Q: The site on UPF0225 protein EBB59_09600 mixes acidic and basic side chains with aromatic and aliphatic ones. How does an antibody satisfy those charges while covering the oily surface nearby?

The target is: MKAETCPCDRARAYADCCGRLHAGAPAADAEALMRSRYSAYVLGAEDYLRASWHPSTRPQGPLLEALTRLKWLRLKVLAHRRCDDDHAEVEFVARYLDNGRHRQLRENSRFRREAGRWYYVDGDIG

The starting antibody Fv is: VH: QVQLVQSGAEVKKPGASVKVSCKASGYTFLNYSIHWVRQAPGQGLEWMGRIFPSNGDTKYAPRLQDRVTMTRDTSTSTVYMELSSLRSEDTAVYYCARSQAGGMGYWGQGTTVTVSS VL: DVVMTQSPLSLPVTLGQPASISCKSSQSLLNIYGKNVLNWFQQRPGQSPRRLIYWASNRDSGVPDRFSGSGSGTDFTLKISRVEAEDVGVYYCMQSFQLPPTFGQGTRLEIK

Modelled complex:
Amino acid sequence: MKAETCPCDRARAYADCCGRLHAGAPAADAEALMRSRYSAYVLGAEDYLRASWHPSTRPQGPLLEALTRLKWLRLKVLAHRRCDDDHAEVEFVARYLDNGRHRQLRENSRFRREAGRWYYVDGDIG
Amino acid sequence: QVQLVQSGAEVKKPGASVKVSCKASGYTFLNYSIHWVRQAPGQGLEWMGRIFPSNGDTKYAPRLQDRVTMTRDTSTSTVYMELSSLRSEDTAVYYCARSQAGGMGYWGQGTTVTVSS
Amino acid sequence: DVVMTQSPLSLPVTLGQPASISCKSSQSLLNIYGKNVLNWFQQRPGQSPRRLIYWASNRDSGVPDRFSGSGSGTDFTLKISRVEAEDVGVYYCMQSFQLPPTFGQGTRLEIK
Repeated sequence: MKAETCPCDRARAYADCCGRLHAGAPAADAEALMRSRYSAYVLGAEDYLRASWHPSTRPQGPLLEALTRLKWLRLKVLAHRRCDDDHAEVEFVARYLDNGRHRQLRENSRFRREAGRWYYVDGDIG
Repeated sequence: QVQLVQSGAEVKKPGASVKVSCKASGYTFLNYSIHWVRQAPGQGLEWMGRIFPSNGDTKYAPRLQDRVTMTRDTSTSTVYMELSSLRSEDTAVYYCARSQAGGMGYWGQGTTVTVSS
Repeated sequence: DVVMTQSPLSLPVTLGQPASISCKSSQSLLNIYGKNVLNWFQQRPGQSPRRLIYWASNRDSGVPDRFSGSGSGTDFTLKISRVEAEDVGVYYCMQSFQLPPTFGQGTRLEIK
């Protein structure tokens, strides 16, 4: 049985990459969390997206319903910056198709560590 | 409490430069971008650019990129915006604003820059 | 650049009555997180802009619940359920979906 490749990195098996985090392992750093959240968007793992979102910015209501027309193409991580032990940034580009049109999002995402776990907070367009 | 406190009003002649400061407090300075937005008298809002304090990375509005420079001093939690080769149409109130939740959640009090001959 | 178009540009309203402001973007503001990256700001006379709404419908901290935002994709609305005297000012929408962030032209709200 072939291992599925990870959505965040085609060179890695899902089970050894984001699958570990989706199964409950804490992310080692903010980049690992960011990659796992991208994979969760690709795989439709809505509960993981909520659980990994910092409570201060966590949305109410459905996360994925409005995204059903999108086709995820590629993630590229551009930078990972640690601001201190509990605050970090990850800059990335995600490319996707929306109604057949190529689009991309470049974001500098903020992450915070609380009680040994990293959470996504929000981000700035890059 | 997040605060952005800007330097005082400036009067300049055409061709001069102006440097406006924005001192941040009440949050982790390195973790949020700072934008600059200006407003000419009686006009709307115009985005000028933004800076990431963590590494000093900047993006500028294309119309201004040859004349604007944004810097920061992490030791004082302060960002600066410098606009050179001033013209009368640069007369405006200049605001710094901190990013938050997909936008600009906190704003400085504004700095009036008047360019007159 | 994403063009943001507000209507109306001038909005006289009777005190205590509702007000509604439209904002249309030249392209969808829905990002990969499922958020419409649209903000609403209020600028009272002589003051700095104040954010009212982020992500199209989320009220910012300290904003009265008479303000609400709605819409998705390219069409967005700011509503004030009962206009008060302190609501006089100019209202702007702004997209932060992509650089450069861009603002609508502003809607001047006045009491009749």

A: Burying a polar group costs it water, so it generally needs a partner, while nonpolar groups need a matching shape. Every structure and effect here is predicted, and none rests on a binding measurement. HC and LC mark the antibody's heavy and light chains, and unprefixed residues are the target's. Numbering is sequential along each chain. Each mutant is compared with the parent sequence, the best design so far.

Q: What does HC S99R do in CDR-H3?

A: Computed binding goes down. The serine hydrogen-bonds to R110 and D124, whereas the mutant has no reliable pose. A long cation probably fits poorly beside R110.

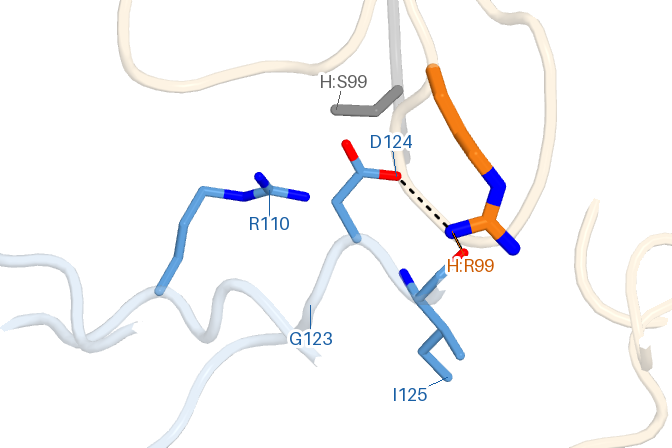
HC S99R is shown near R110 and D124, with the old side chain gray, the new one orange and target residues blue. The close-ups each come from a single predicted structure, whose polar contacts are dashed; only those that persist from model to model count as bonds in the text.

Q: And LC Y33L, in CDR-L1?

A: Computed binding goes up, and this becomes the parent sequence. Tyrosine touches Y41, W53, E107 and Y120 and hydrogen-bonds to E107. Leucine rests against Y41 and L105, while LC W55 gains contact with W53. A smaller nonpolar group may let the light chain settle better, outweighing the lost bond.

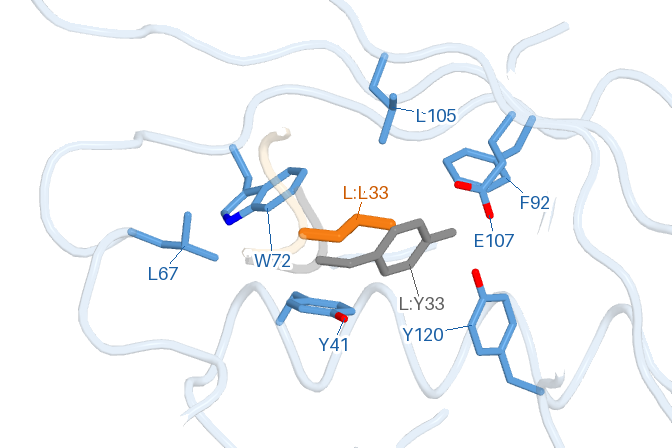
LC Y33L is shown with Y41, L105, E107 and Y120.

Q: How does HC N55D fare in CDR-H2?

A: It sends computed binding sharply down. Asparagine only grazes R81, and the aspartate mutant cannot be placed with confidence. An acid near arginine sounds favorable, so that contact does not explain the drop.

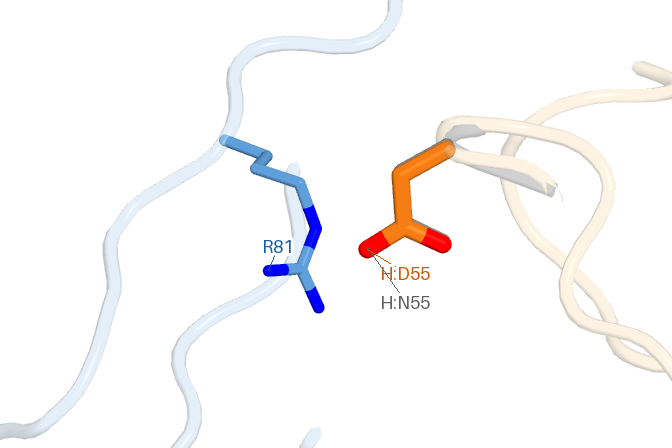
HC N55D is overlaid on the parent sequence's pose beside R81.

Q: What about HC L30T, in CDR-H1?

A: Computed binding goes far down. Leucine lies against C83, and no dependable pose emerges with threonine. The shorter, more polar side chain may fail to cover the cysteine.

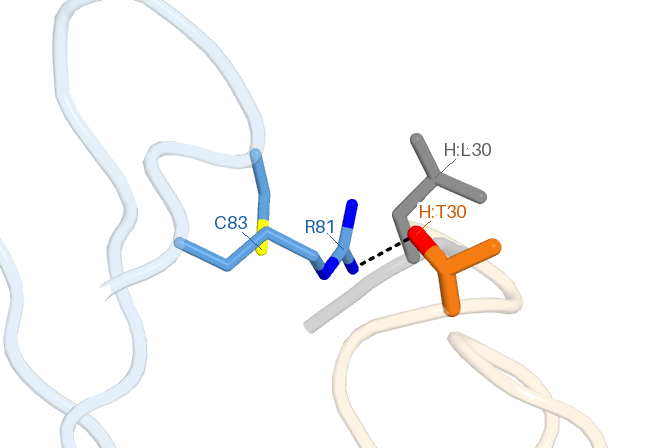
HC L30T appears with R81 and C83.

Q: What follows from LC Y54H, in the framework?

A: Computed binding goes down steeply. Tyrosine merely brushes S56 and T57, and the mutant's placement is uncertain. Such light contacts leave the loss unexplained.

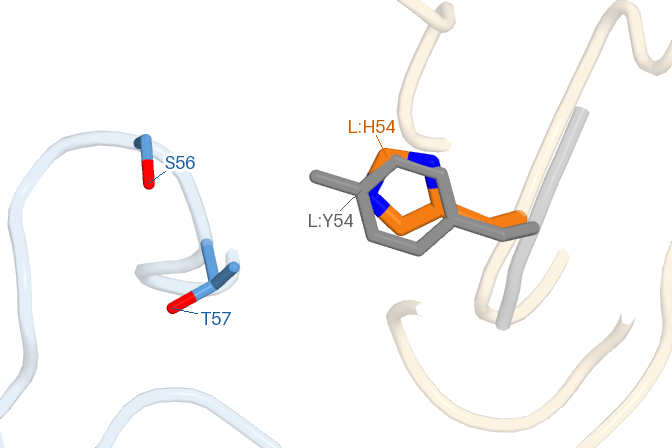
LC Y54H is shown beside S56 and T57.

Q: And HC N31Y, in CDR-H1?

A: Computed binding holds about level, so asparagine stays. Tyrosine keeps the contacts with C83 and R110, adds H87 and hydrogen-bonds to the F111 backbone. The additions bring no clear benefit.

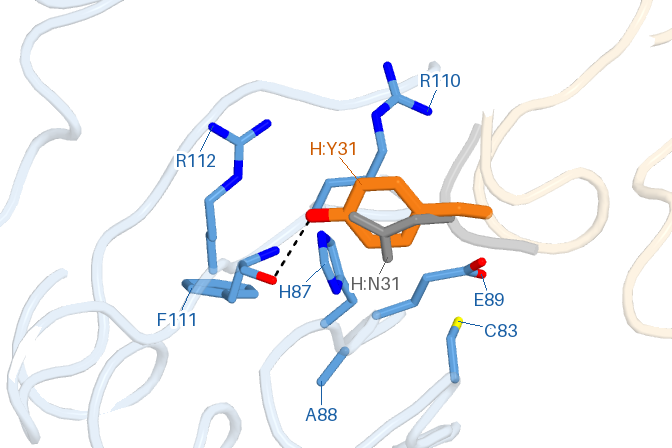
HC N31Y appears with C83, H87, R110 and F111.

Q: What happens with LC K35W, in CDR-L1?

A: Computed binding goes down a long way. Lysine lies against W53 and P59, but the tryptophan mutant finds no convincing pose. Its rigid double ring may be too bulky here.

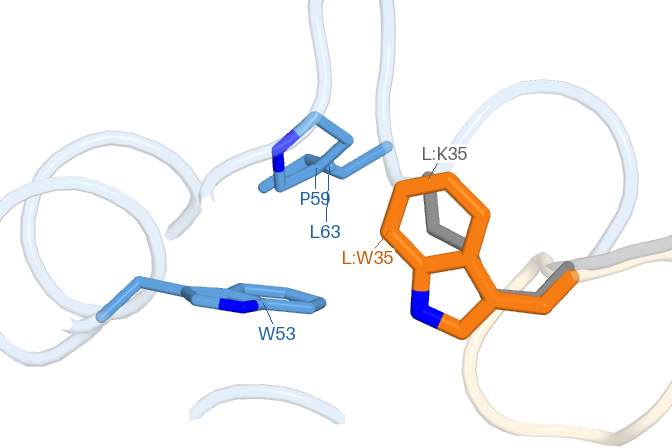
LC K35W is shown with W53, P59 and L63.

Q: How about HC F52R, in CDR-H2?

A: Computed binding goes up sharply, and the edit joins the parent sequence. Phenylalanine contacts N108 and D124. Arginine keeps N108 and forms a salt bridge with E91, a pairing that apparently outweighs repulsion from nearby R81.

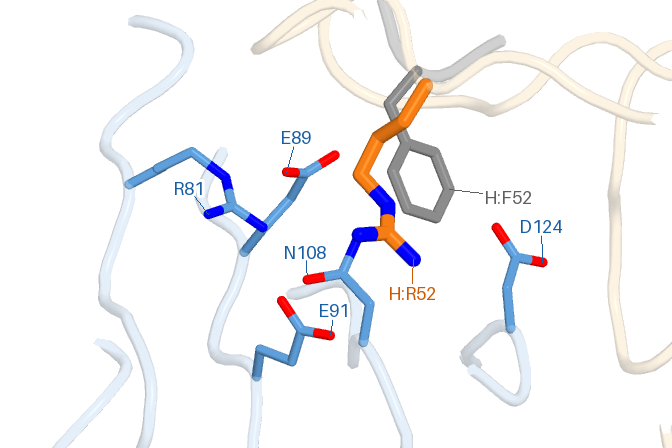
HC F52R appears with R81, E91, N108 and D124.

Q: What does LC N58F do in CDR-L2?

A: It brings computed binding down. Asparagine skims R58 and P59, while phenylalanine presses against P59. However, HC S33 loses its hydrogen bond to D124 and LC W55 loses contact with W53, suggesting that the ring disturbs the wider fit.

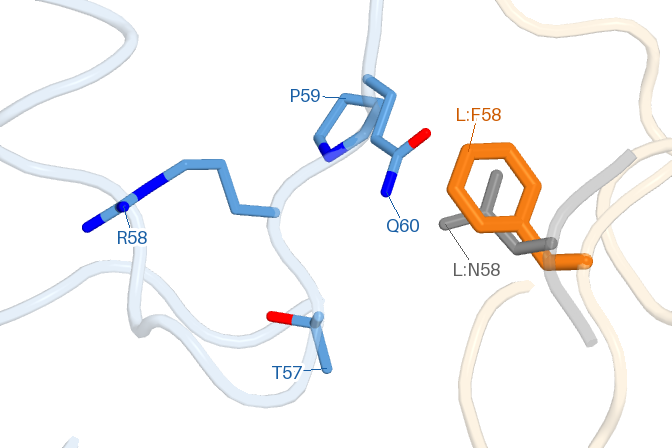
LC N58F is shown beside R58 and P59.

Q: And HC N31V?

A: Computed binding goes down. In the current parent sequence, asparagine touches C83, H87 and R110. Valine trades H87 for E89 and hydrogen-bonds to R110 through its own backbone, while LC N58 gains a bond to the R58 backbone. Setting a nonpolar group against charged E89 may be the cost.

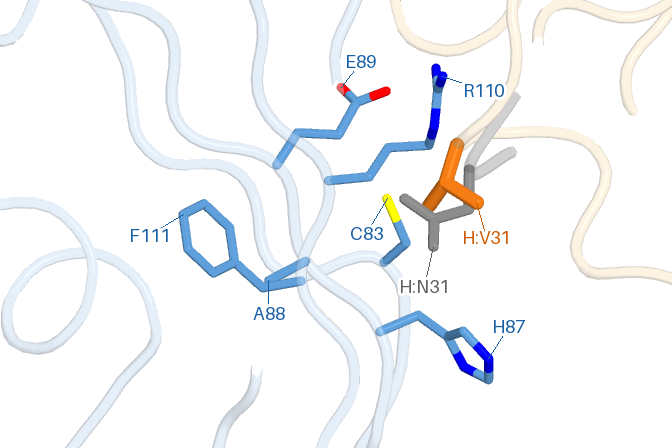
HC N31V appears with C83, H87, E89 and R110.

Q: How does LC I32F fare in CDR-L1?

A: With this mutant, computed binding goes down. Isoleucine nestles among L70, W72, Y96 and L105. Phenylalanine gives up L70 and Y96 to reach Y38, Y41, F92 and A94, and neighboring LC L33 switches from L105 to Y120. The ring reaches farther but seems to fit this hydrophobic patch less well.

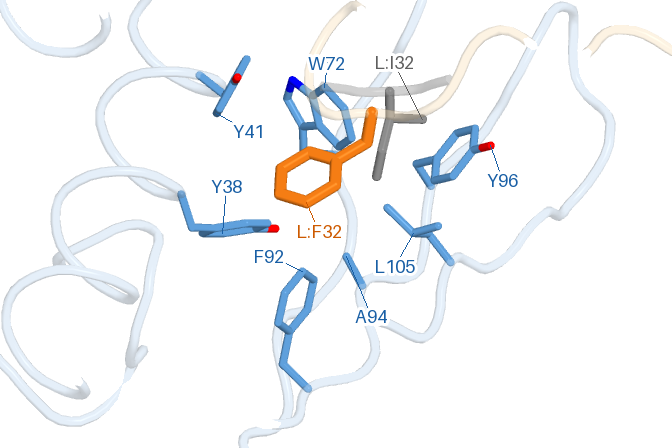
LC I32F is shown with Y41, W72, F92, Y96 and L105.

Q: What about HC N31W?

A: Computed binding goes up, and the edit is carried forward. Tryptophan retains C83, H87 and R110, extends to A88, F111, R112 and V121, and hydrogen-bonds to the backbones of A88 and F111. Broad packing with polar anchoring plausibly suits these strands.

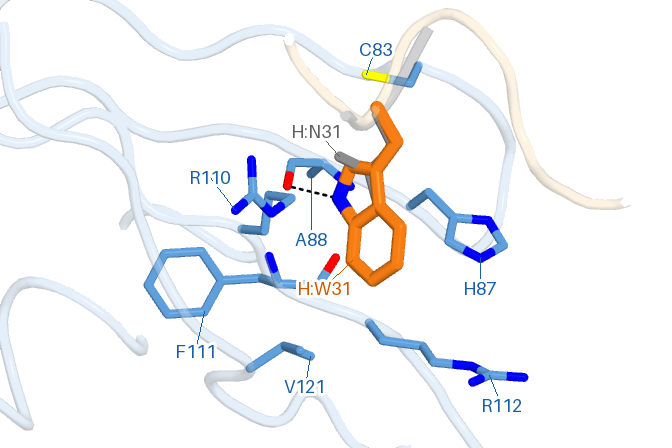
HC N31W appears with H87, A88, F111, R112 and V121.

Q: What does HC W31M do from there?

A: It takes computed binding down. Methionine loses F111, R112, V121 and both bonds to the target backbone, instead touching E89 and bonding to R110 through its own backbone. HC S54 and HC N55 also let go of R81. A flexible chain seems a poor substitute for the flat indole.

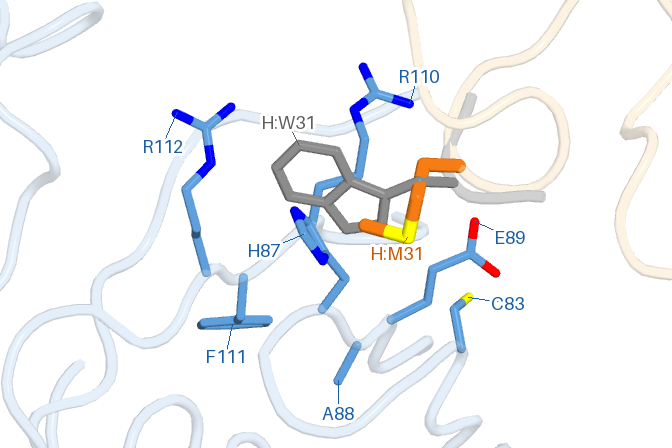
HC W31M is shown with A88, E89, R110 and F111.

Q: And HC W31S?

A: Computed binding is about unchanged, and the parent sequence keeps tryptophan. Serine gives up the ring's contacts but hydrogen-bonds to E89 and, through its backbone, to R110. The HC S33 backbone gains a bond to D124, and HC R52 is no longer close to the like charge of R81. Against that, HC L30 loses C83 and HC S54 loses its bond to R81. The polar gains may offset the lost packing, so bulk does not look essential.

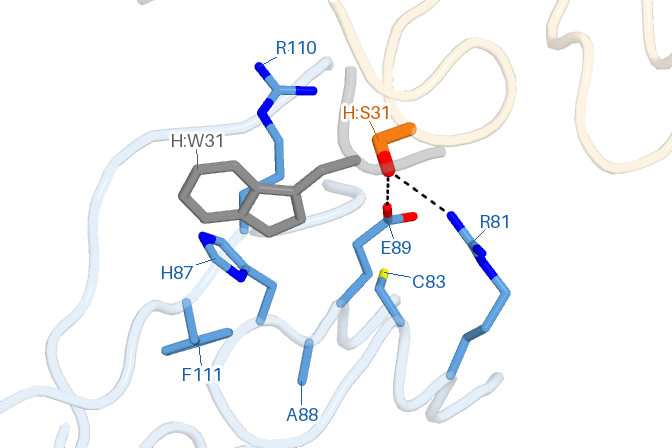
HC W31S appears with R81, C83, E89 and R110.

Q: What happens with LC K35L?

A: Computed binding goes up, making this the parent sequence. Lysine at this stage touches W53, forms a salt bridge with E107 and hydrogen-bonds to Y120. Leucine simply sits against W53 and P59, and LC L33 loses L105. Lysine's bonds may not repay the cost of stripping water from its charge, while leucine offers nonpolar surface without tryptophan's bulk.

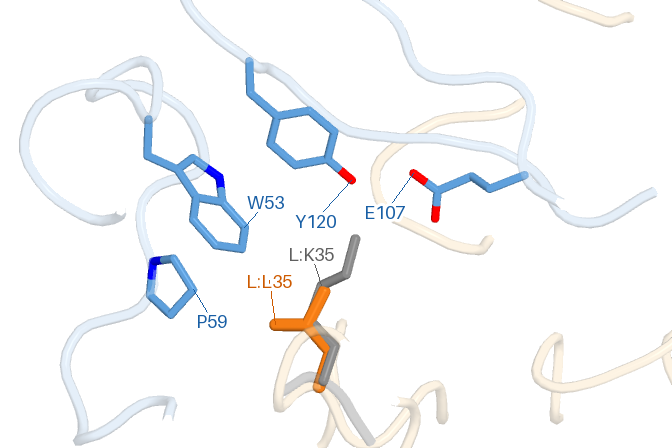
LC K35L is shown with W53, P59, E107 and Y120.

Q: How about HC W31I?

A: Computed binding goes down. Like methionine, isoleucine exchanges F111, R112, V121 and tryptophan's hydrogen bonds for contact with E89 and a bond from its backbone to R110. HC S54 and HC N55 again lose R81. Valine, methionine and isoleucine all meet E89 without hydrogen-bonding to it, which may be their shared weakness.

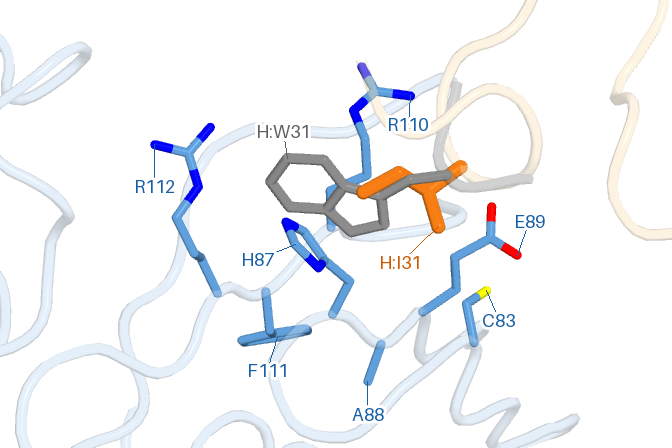
HC W31I appears with C83, H87, E89 and R110.

Q: Which design comes out best overall?

A: It is HC N31W + HC F52R + LC Y33L + LC K35L. Its computed binding is far above that of the start, and its interface is predicted with confidence.

Its sequence is: VH: QVQLVQSGAEVKKPGASVKVSCKASGYTFLWYSIHWVRQAPGQGLEWMGRIRPSNGDTKYAPRLQDRVTMTRDTSTSTVYMELSSLRSEDTAVYYCARSQAGGMGYWGQGTTVTVSS VL: DVVMTQSPLSLPVTLGQPASISCKSSQSLLNILGLNVLNWFQQRPGQSPRRLIYWASNRDSGVPDRFSGSGSGTDFTLKISRVEAEDVGVYYCMQSFQLPPTFGQGTRLEIK

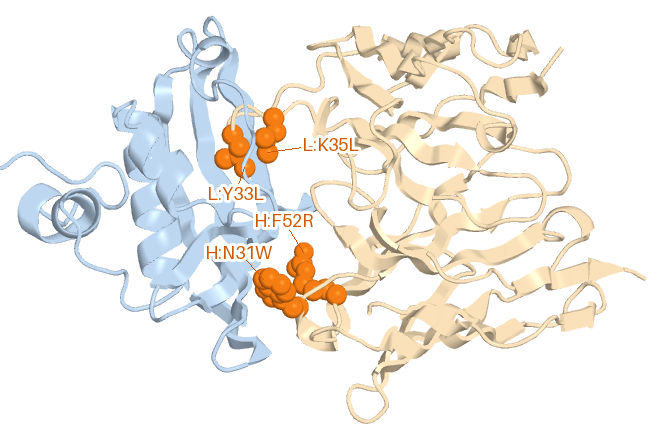
The whole final complex is shown with the target pale blue, the binder pale orange and side chains that differ from the start as orange spheres.

Q: So what does this target want from a binder?

A: Along its charged strands, the predictions favor well-placed polar partners, above all arginine at HC 52 to pair with E91. They favor serine over arginine at HC 99, beside R110 and D124, and leucine at HC 30 against C83. HC 31 does best with tryptophan reaching the A88 and F111 backbones, and about as well with serine bonding to E89.

On the light chain, they favor medium aliphatic side chains against the target's aromatic rings: isoleucine at LC 32 by W72 and Y96, leucine at LC 33 by Y41, and leucine at LC 35 by W53 and P59.

They disfavor the aromatic residues tried at those three positions and at LC 58, and valine, methionine or isoleucine at HC 31. They also favor keeping HC N55 and LC Y54, where a faint contact is no sign that a residue can be safely replaced.